# Substitutions in an antibody Fv against rat C1q subunit B

The target was the C1q domain of rat complement C1q subcomponent subunit B: KATQKVAFSALRTVNSALRPNQAIRFEKVITNVNDNYEPRSGKFTCKVPGLYYFTYHASSRGNLCVNIVRGRDRDRMQKVLTFCDYAQNTFQVTTGGVVLKLEQEEVVHLQATDKNSLLGVEGANSIFTGFLLFPDMDV

The starting binder was an antibody Fv, made of heavy chain (HC) and light chain (LC) variable domains: VH: QVQLVQSGAEVKKPGASVKVSCKASGYTFTDSEINWVRQAPGQGLEWMGDINIHDGEIQYDKKFQGRVTMTRDTSISTAYMELSRLRSDDTAVYYCARLPDPDSDEPDIQVWGQGTTVTVSS VL: DIQMTQSPSFLSASVGDRVTITCRASQGVSNKLAWYQQKPEKAPKRLIYAASTLDSGVPSRFSGSGSGTEFTLTISSLQPEDFATYYCQQIRQFPYTFGQGTKLEIK

Backbone model:
Amino acid sequence: KATQKVAFSALRTVNSALRPNQAIRFEKVITNVNDNYEPRSGKFTCKVPGLYYFTYHASSRGNLCVNIVRGRDRDRMQKVLTFCDYAQNTFQVTTGGVVLKLEQEEVVHLQATDKNSLLGVEGANSIFTGFLLFPDMDV
Amino acid sequence: QVQLVQSGAEVKKPGASVKVSCKASGYTFTDSEINWVRQAPGQGLEWMGDINIHDGEIQYDKKFQGRVTMTRDTSISTAYMELSRLRSDDTAVYYCARLPDPDSDEPDIQVWGQGTTVTVSS
Amino acid sequence: DIQMTQSPSFLSASVGDRVTITCRASQGVSNKLAWYQQKPEKAPKRLIYAASTLDSGVPSRFSGSGSGTEFTLTISSLQPEDFATYYCQQIRQFPYTFGQGTKLEIK
């Protein structure tokens, strides 16, 4: 119970081009309690079954659609949430969030789409965050 | 067999640039990252940067930011590291090293290139 | 940046000895720690990854332990071919810093 601490927040600090269906890497770790988040891949892997909250805040100067995806297999990831914002060279922050009941070894990550104008610079940060709300979920 | 073969030794003058190549064989190049590591004579290992071969995303050590460029050409399974505005203290052996992509099904096998000696002298 | 500090910097030992090298990280790196062996004029060779997992083909006399900030490489019975320089490296976050090295010499 005292070992049921799971939380991460990570920034994206690169502006390299994203491809559709690419897992979005947030490589600069602010917090990674229990190390369930892998910054090399941008993926969260559930070790403690339970209810989790995930959210992101993504800076953009163009069209941006981001998927939150979950699953056990890289080839069979389920799209949970797609949130889009469209802009004509106007700075914006797009956000999304969801509570998910996760089983052990389920993976969650953000996924790029063909609308991929994502920024990761000082003053226009993009961040991915998740944490455990309740372990020991009944059902 | 998995291997990385680097370009040959270079002798450069201060202010010049050098571009080292690292050709991969024996594995799926795009399911990997290439790290560049250097070692000055008699010194330890110094990490320079990482390029993810699948998507081309790059991280540089801040010490080299602005002077280093890492690229790859997937059509010939080759990664490159270019270091500009060379100084005498850039004299070192430069290595490329493979890290498997964390999402890859390939075995976690790390391999290093043979090293490329770059000598910077007046 | 995460600073990696190895101890000792130099170690003199005889064939058959048990040798221990330590590596300390300035902040937690979980198990994202690798150990390398480097012989003169050669590229480094990874011995251990994920703090304790032996690479393929590495003799069982090598072992790694630790997590978080403190890590140990142990050679249970030193062989003539084990005289080399050893490095730790963290790969938890960029930049992937190395320790300063431990040179293991024959007594």

The site was built mostly from target loops, which supplied R12, T13, V14, S16, A17, L18, R19, Q22, R25, D35, E38, P39, R40, S41 and R74. Strands added E27, K28, V29, N32 and K43. All structures and binding changes described here came from a computational assessment of predicted interfaces, and none was measured.

Binder residues are marked HC or LC, and unmarked residues belong to the target. Numbering runs sequentially along each chain and follows no antibody scheme. Each mutant was made from, and compared with, the best design so far, called the baseline.

Mutant 1. Relative to the baseline, H to D at HC position 54 with R to L at LC position 92 was predicted to weaken the association greatly. HC H54, in CDR-H2, had only grazed target R19, while LC R92, in CDR-L3, had formed a salt bridge with target D35. Leucine cannot make that charge pair, which may explain part of the loss. However, the mutant could not be placed reliably on the target, and the two effects could not be separated. Neither substitution was kept.

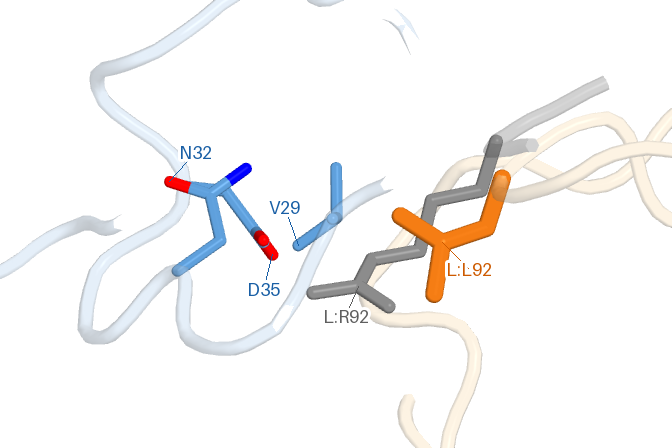
R to L at LC position 92 is laid onto the earlier design's pose, with the old side chain gray, the new one orange, and target V29, N32 and D35 blue. The close-ups each come from a single predicted structure, whose polar contacts are dashed; some don't hold up in repeat predictions, and the text doesn't count them.

Mutant 2. Scoring D to Y at HC position 55 suggested essentially unchanged binding. This CDR-H2 aspartate had hydrogen-bonded to and rested against target Q22, and had formed a salt bridge with R25. Tyrosine retained only the packing against Q22, and HC N52 lost its packing against R25. The broad ring may have made up for the missing polar contacts. The baseline stayed as it was.

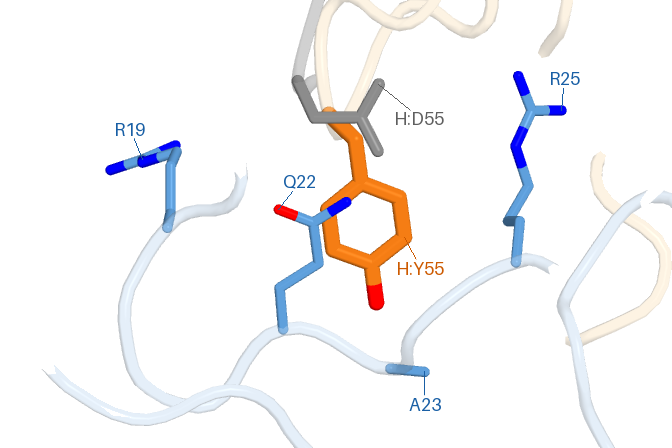
D to Y at HC position 55 is shown with target R19, Q22, A23 and R25.

Mutant 3. Incorporating H to G at HC position 54 was expected to reduce affinity. The histidine's marginal contact with target R19 hardly explained this, and the mutant gave no dependable model of the complex. Glycine allows a backbone more freedom, so it may have loosened CDR-H2. The histidine was retained.

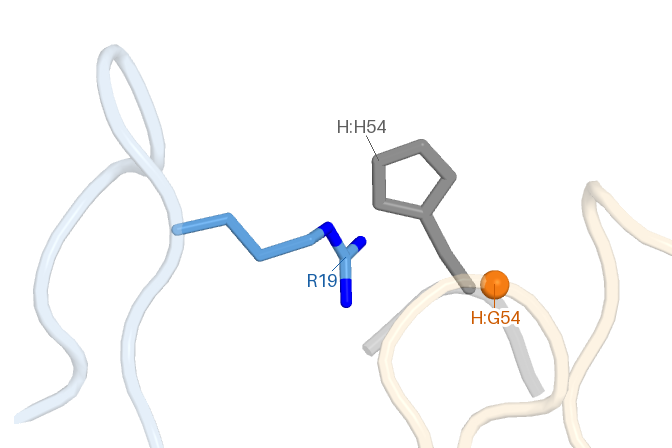
H to G at HC position 54 is laid onto the earlier design's pose beside target R19.

Mutant 4. Relative to the baseline, D to S at HC position 101 strengthened the predicted association. The aspartate, in CDR-H3, had made no consistent contact with the target, and serine only brushed R40, so direct contacts explained little. One possibility is that removing a charge from this very acidic loop helped it settle into its bound shape. This mutant became the baseline.

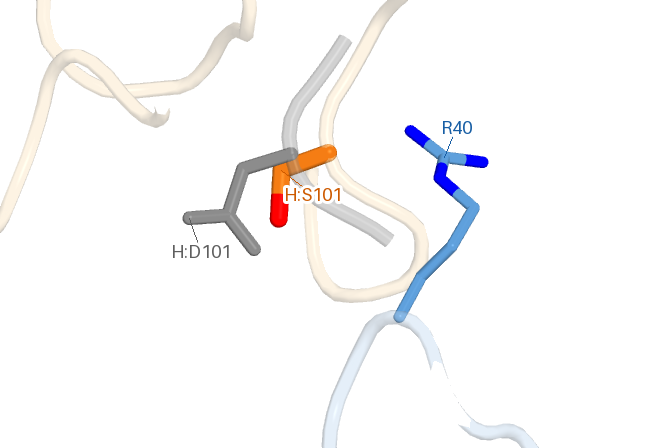
D to S at HC position 101 is shown with target R40.

Mutant 5. Scoring L to E at HC position 99 with P to Y at HC position 100 suggested much poorer binding. Both CDR-H3 residues had engaged target R40, HC L99 by packing and HC P100 through a backbone hydrogen bond. A glutamate near an arginine can look attractive, but this pair of changes removed a nonpolar surface and a backbone constraint together. Either could have mattered, and the new contacts were too uncertain to read. Both substitutions were dropped.

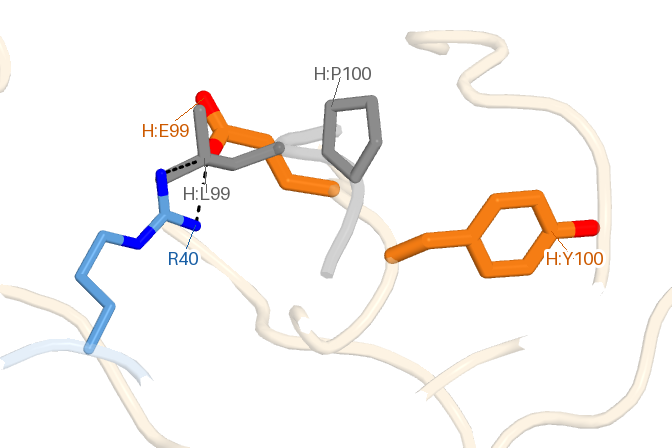
L to E at HC position 99 and P to Y at HC position 100 are shown with target R40.

Mutant 6. Incorporating D to F at HC position 55 with S to T at LC position 30 was expected to reduce affinity sharply. Phenylalanine could not reproduce the polar contacts of HC D55 with target Q22 and R25. In CDR-L1, threonine added a methyl group where LC S30 had hydrogen-bonded to target D35. Since tyrosine had been tolerated at HC position 55, the missing ring hydroxyl or the added methyl were plausible causes, but no trustworthy pose emerged. The baseline stood.

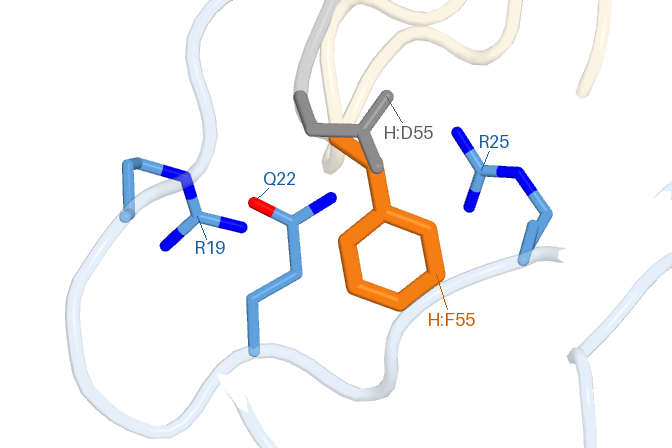
D to F at HC position 55 is laid onto the earlier design's pose near target R19, Q22 and R25.

Mutant 7. Relative to the baseline, N to S at HC position 52 weakened the modelled association. The CDR-H2 asparagine had lain against target R25, which the shorter serine scarcely reached. HC D55 also lost its salt bridge with R25, and HC D103 its packing against K43. The asparagine therefore seemed to support other contacts as well as its own, and it was kept.

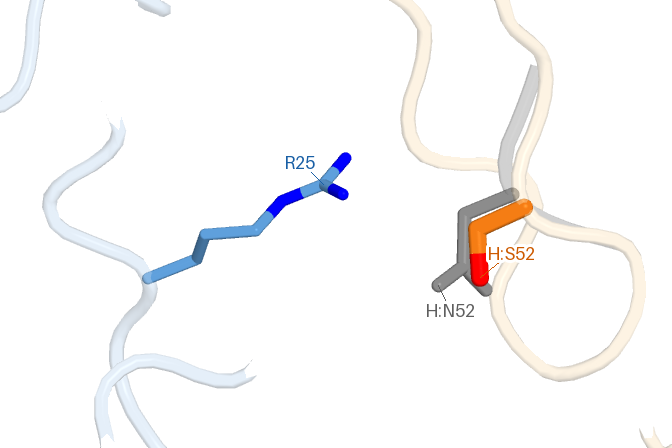
N to S at HC position 52 is shown with target R25.

Mutant 8. Scoring D to Y at HC position 55 with Y to F at LC position 96 suggested better binding. HC Y55 exchanged the aspartate's polar contacts for packing against target R19 and Q22. In CDR-L3, LC F96 sat against R40, which LC Y96 had only skimmed in the baseline. LC K32 gained a salt bridge with D35, LC R92 a hydrogen bond to the N32 backbone, and LC Q93 packing against V29, although HC N52 lost its packing against R25. The HC substitution alone had been neutral, which hinted at a role for LC F96, but that was on an earlier baseline and LC F96 was never tried alone. Both were carried forward.

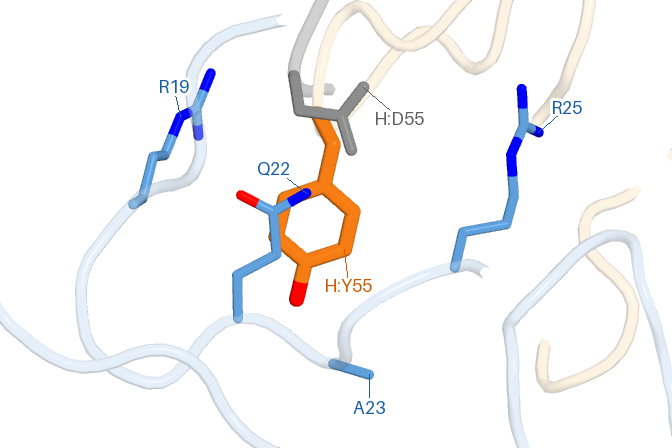
D to Y at HC position 55 is shown among target R19, Q22, A23 and R25.

Mutant 9. Incorporating R to T at LC position 92 was predicted to reduce affinity greatly. Arginine had reached both target D35 and the backbone of N32, whereas threonine made only glancing contact with P39. LC F94 also stopped packing against R40. A short, branched side chain apparently could not span the distance to this patch, and the substitution was discarded.

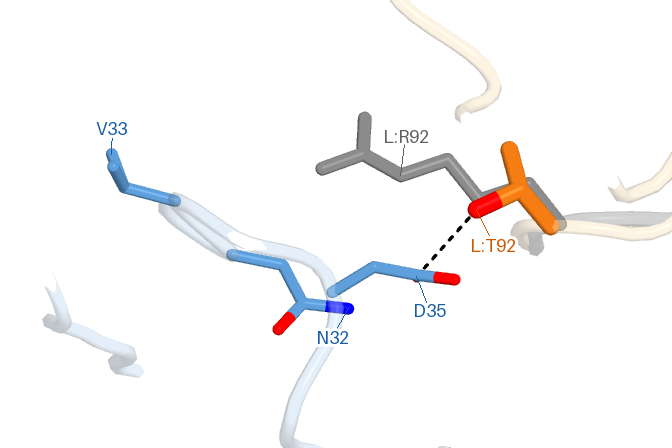
R to T at LC position 92 is shown with target N32, V33 and D35.

Mutant 10. Relative to the baseline, I to E at HC position 58 greatly weakened the computed association. The CDR-H2 isoleucine had lightly touched target V14 and R25. In the mutant, HC E58 and HC E57 both gained backbone hydrogen bonds to R25. Across the interface, however, LC K32 lost its salt bridges with D35 and E38, and LC S30 its packing against D35. The Fv may have shifted, making a local gain at the expense of the LC contacts. The isoleucine stayed.

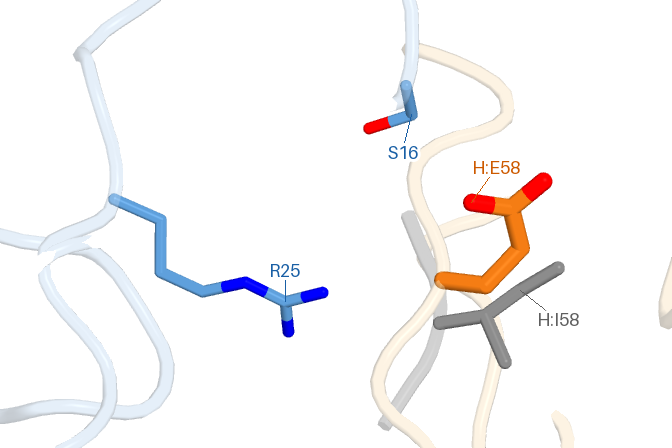
I to E at HC position 58 is shown with target S16 and R25.

Mutant 11. Scoring P to E at HC position 102 suggested much poorer binding. This CDR-H3 proline had rested against target E38 and R40, and the mutant had no reliable bound arrangement. Glutamate may have been repelled by E38, or the loop may have depended on the rigidity of proline. The baseline was unchanged.

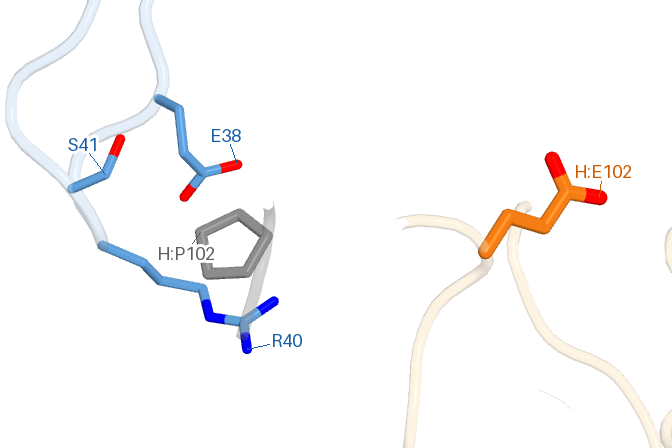
P to E at HC position 102 is laid onto the earlier design's pose with target E38, R40 and S41.

Mutant 12. Incorporating Y to H at HC position 55 with P to Y at HC position 102 was expected to reduce affinity severely. A smaller ring replaced the one lying against target R19 and Q22, and a bulky one replaced the proline beside E38 and R40. The new contacts could not be modelled with confidence. The result fitted a need for proline, as in mutant 11, although HC H55 could also have contributed. Neither was kept.

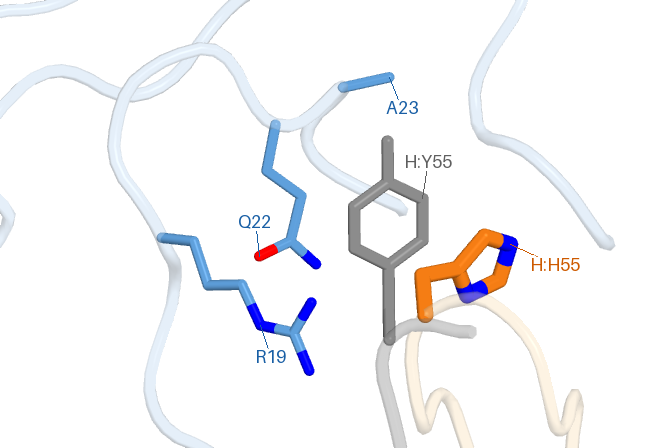
Y to H at HC position 55 is laid onto the earlier design's pose with target R19, Q22 and A23.

Mutant 13. Relative to the baseline, L to N at HC position 99 was predicted to weaken the association greatly. Leucine had packed against target R40, and the asparagine mutant could not be positioned with any certainty. The two side chains are similar in size but differ in polarity. Together with mutant 5, this suggested that the position needed a nonpolar side chain, and leucine remained.

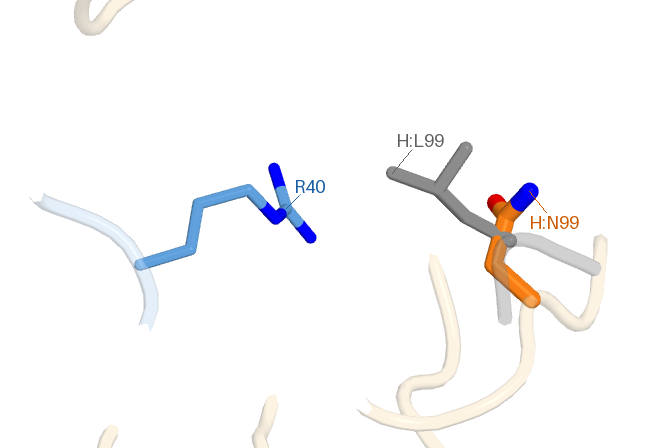
L to N at HC position 99 is shown with target R40.

Mutant 14. Scoring R to Y at LC position 92 suggested better binding. Tyrosine gave up the salt bridge with target D35, but still hydrogen-bonded to N32 and laid its ring against V29 and P39. LC Q93 gained a hydrogen bond to the V29 backbone, and HC E57 gained one to S16 while coming close to the like charge of E27. LC S30 and LC K32 lost their polar contacts with D35, and HC P102 its packing against E38. Set beside the leucine and threonine mutants, this implied that reach and hydrogen bonding mattered more here than positive charge. This mutant became the baseline.

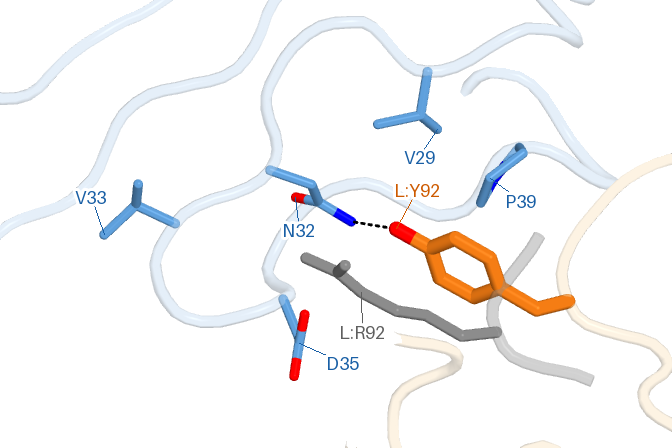
R to Y at LC position 92 is shown with target V29, N32, V33, D35 and P39.

Mutant 15. Incorporating E to L at HC position 57 with D to G at HC position 105 was expected to reduce affinity sharply. HC E57 had formed salt bridges with target R12 and R25 and hydrogen bonds to S16 and Q22, whereas leucine merely packed against R25. In CDR-H3, glycine removed the salt bridge between HC D105 and R74. HC Y55 also lost its packing against R19. New links from HC D103 to R74 and from LC S30 to D35 evidently did not compensate. Neither substitution was tested alone, and both were dropped.

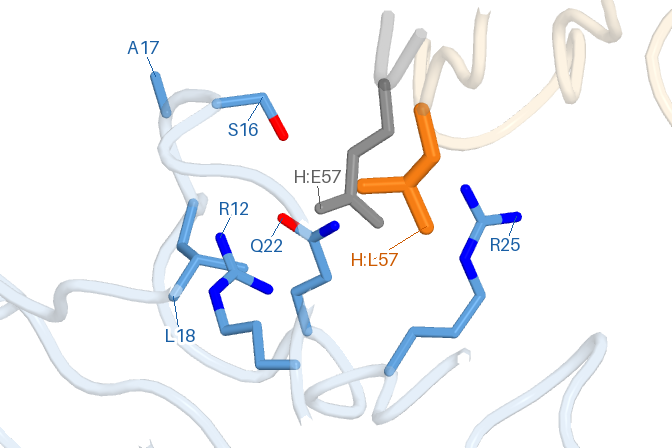
E to L at HC position 57 is shown with target R12, S16, A17, L18, Q22 and R25.

The best design overall was mutant 14: VH: QVQLVQSGAEVKKPGASVKVSCKASGYTFTDSEINWVRQAPGQGLEWMGDINIHYGEIQYDKKFQGRVTMTRDTSISTAYMELSRLRSDDTAVYYCARLPSPDSDEPDIQVWGQGTTVTVSS VL: DIQMTQSPSFLSASVGDRVTITCRASQGVSNKLAWYQQKPEKAPKRLIYAASTLDSGVPSRFSGSGSGTEFTLTISSLQPEDFATYYCQQIYQFPFTFGQGTKLEIK

It carried HC Y55, HC S101, LC Y92 and LC F96. Its interface was modelled with confidence, and it was predicted to bind far better than the starting Fv.

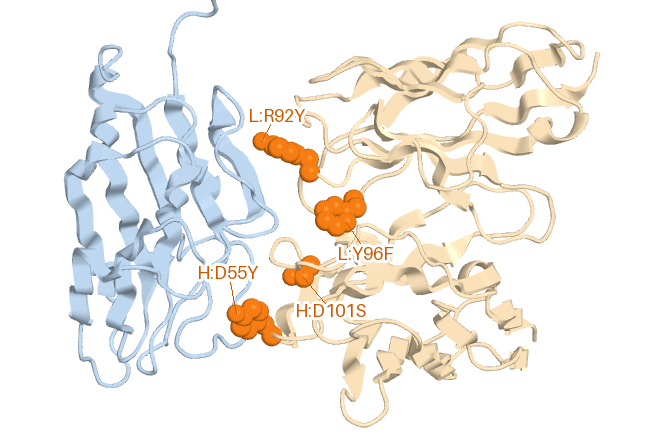
The whole final complex is shown with the target pale blue, the binder pale orange, and the side chains that differ from the start as orange spheres.

Taken together, the predictions favored a binder that met the target's basic residues with well-placed acids: HC E33 at R40, HC E57 at R12 and R25, HC D103 at K43 and HC D105 at R74. Around target R40 they also favored nonpolar or rigid residues, namely HC L99, HC P100, HC P102 and LC F96, with serine preferred to aspartate at HC position 101. LC position 92 did best with a large side chain that could both pack against V29 and P39 and hydrogen-bond to N32. HC position 55 accepted aspartate or tyrosine.

The predictions disfavored shortening HC N52, HC H54 or the residue at LC position 92, making HC L99 polar, and replacing HC P102. They also argued against adding acids simply because the site was rich in arginine, since every mutant that introduced one, at HC position 54, 58, 99 or 102, was predicted to bind far worse.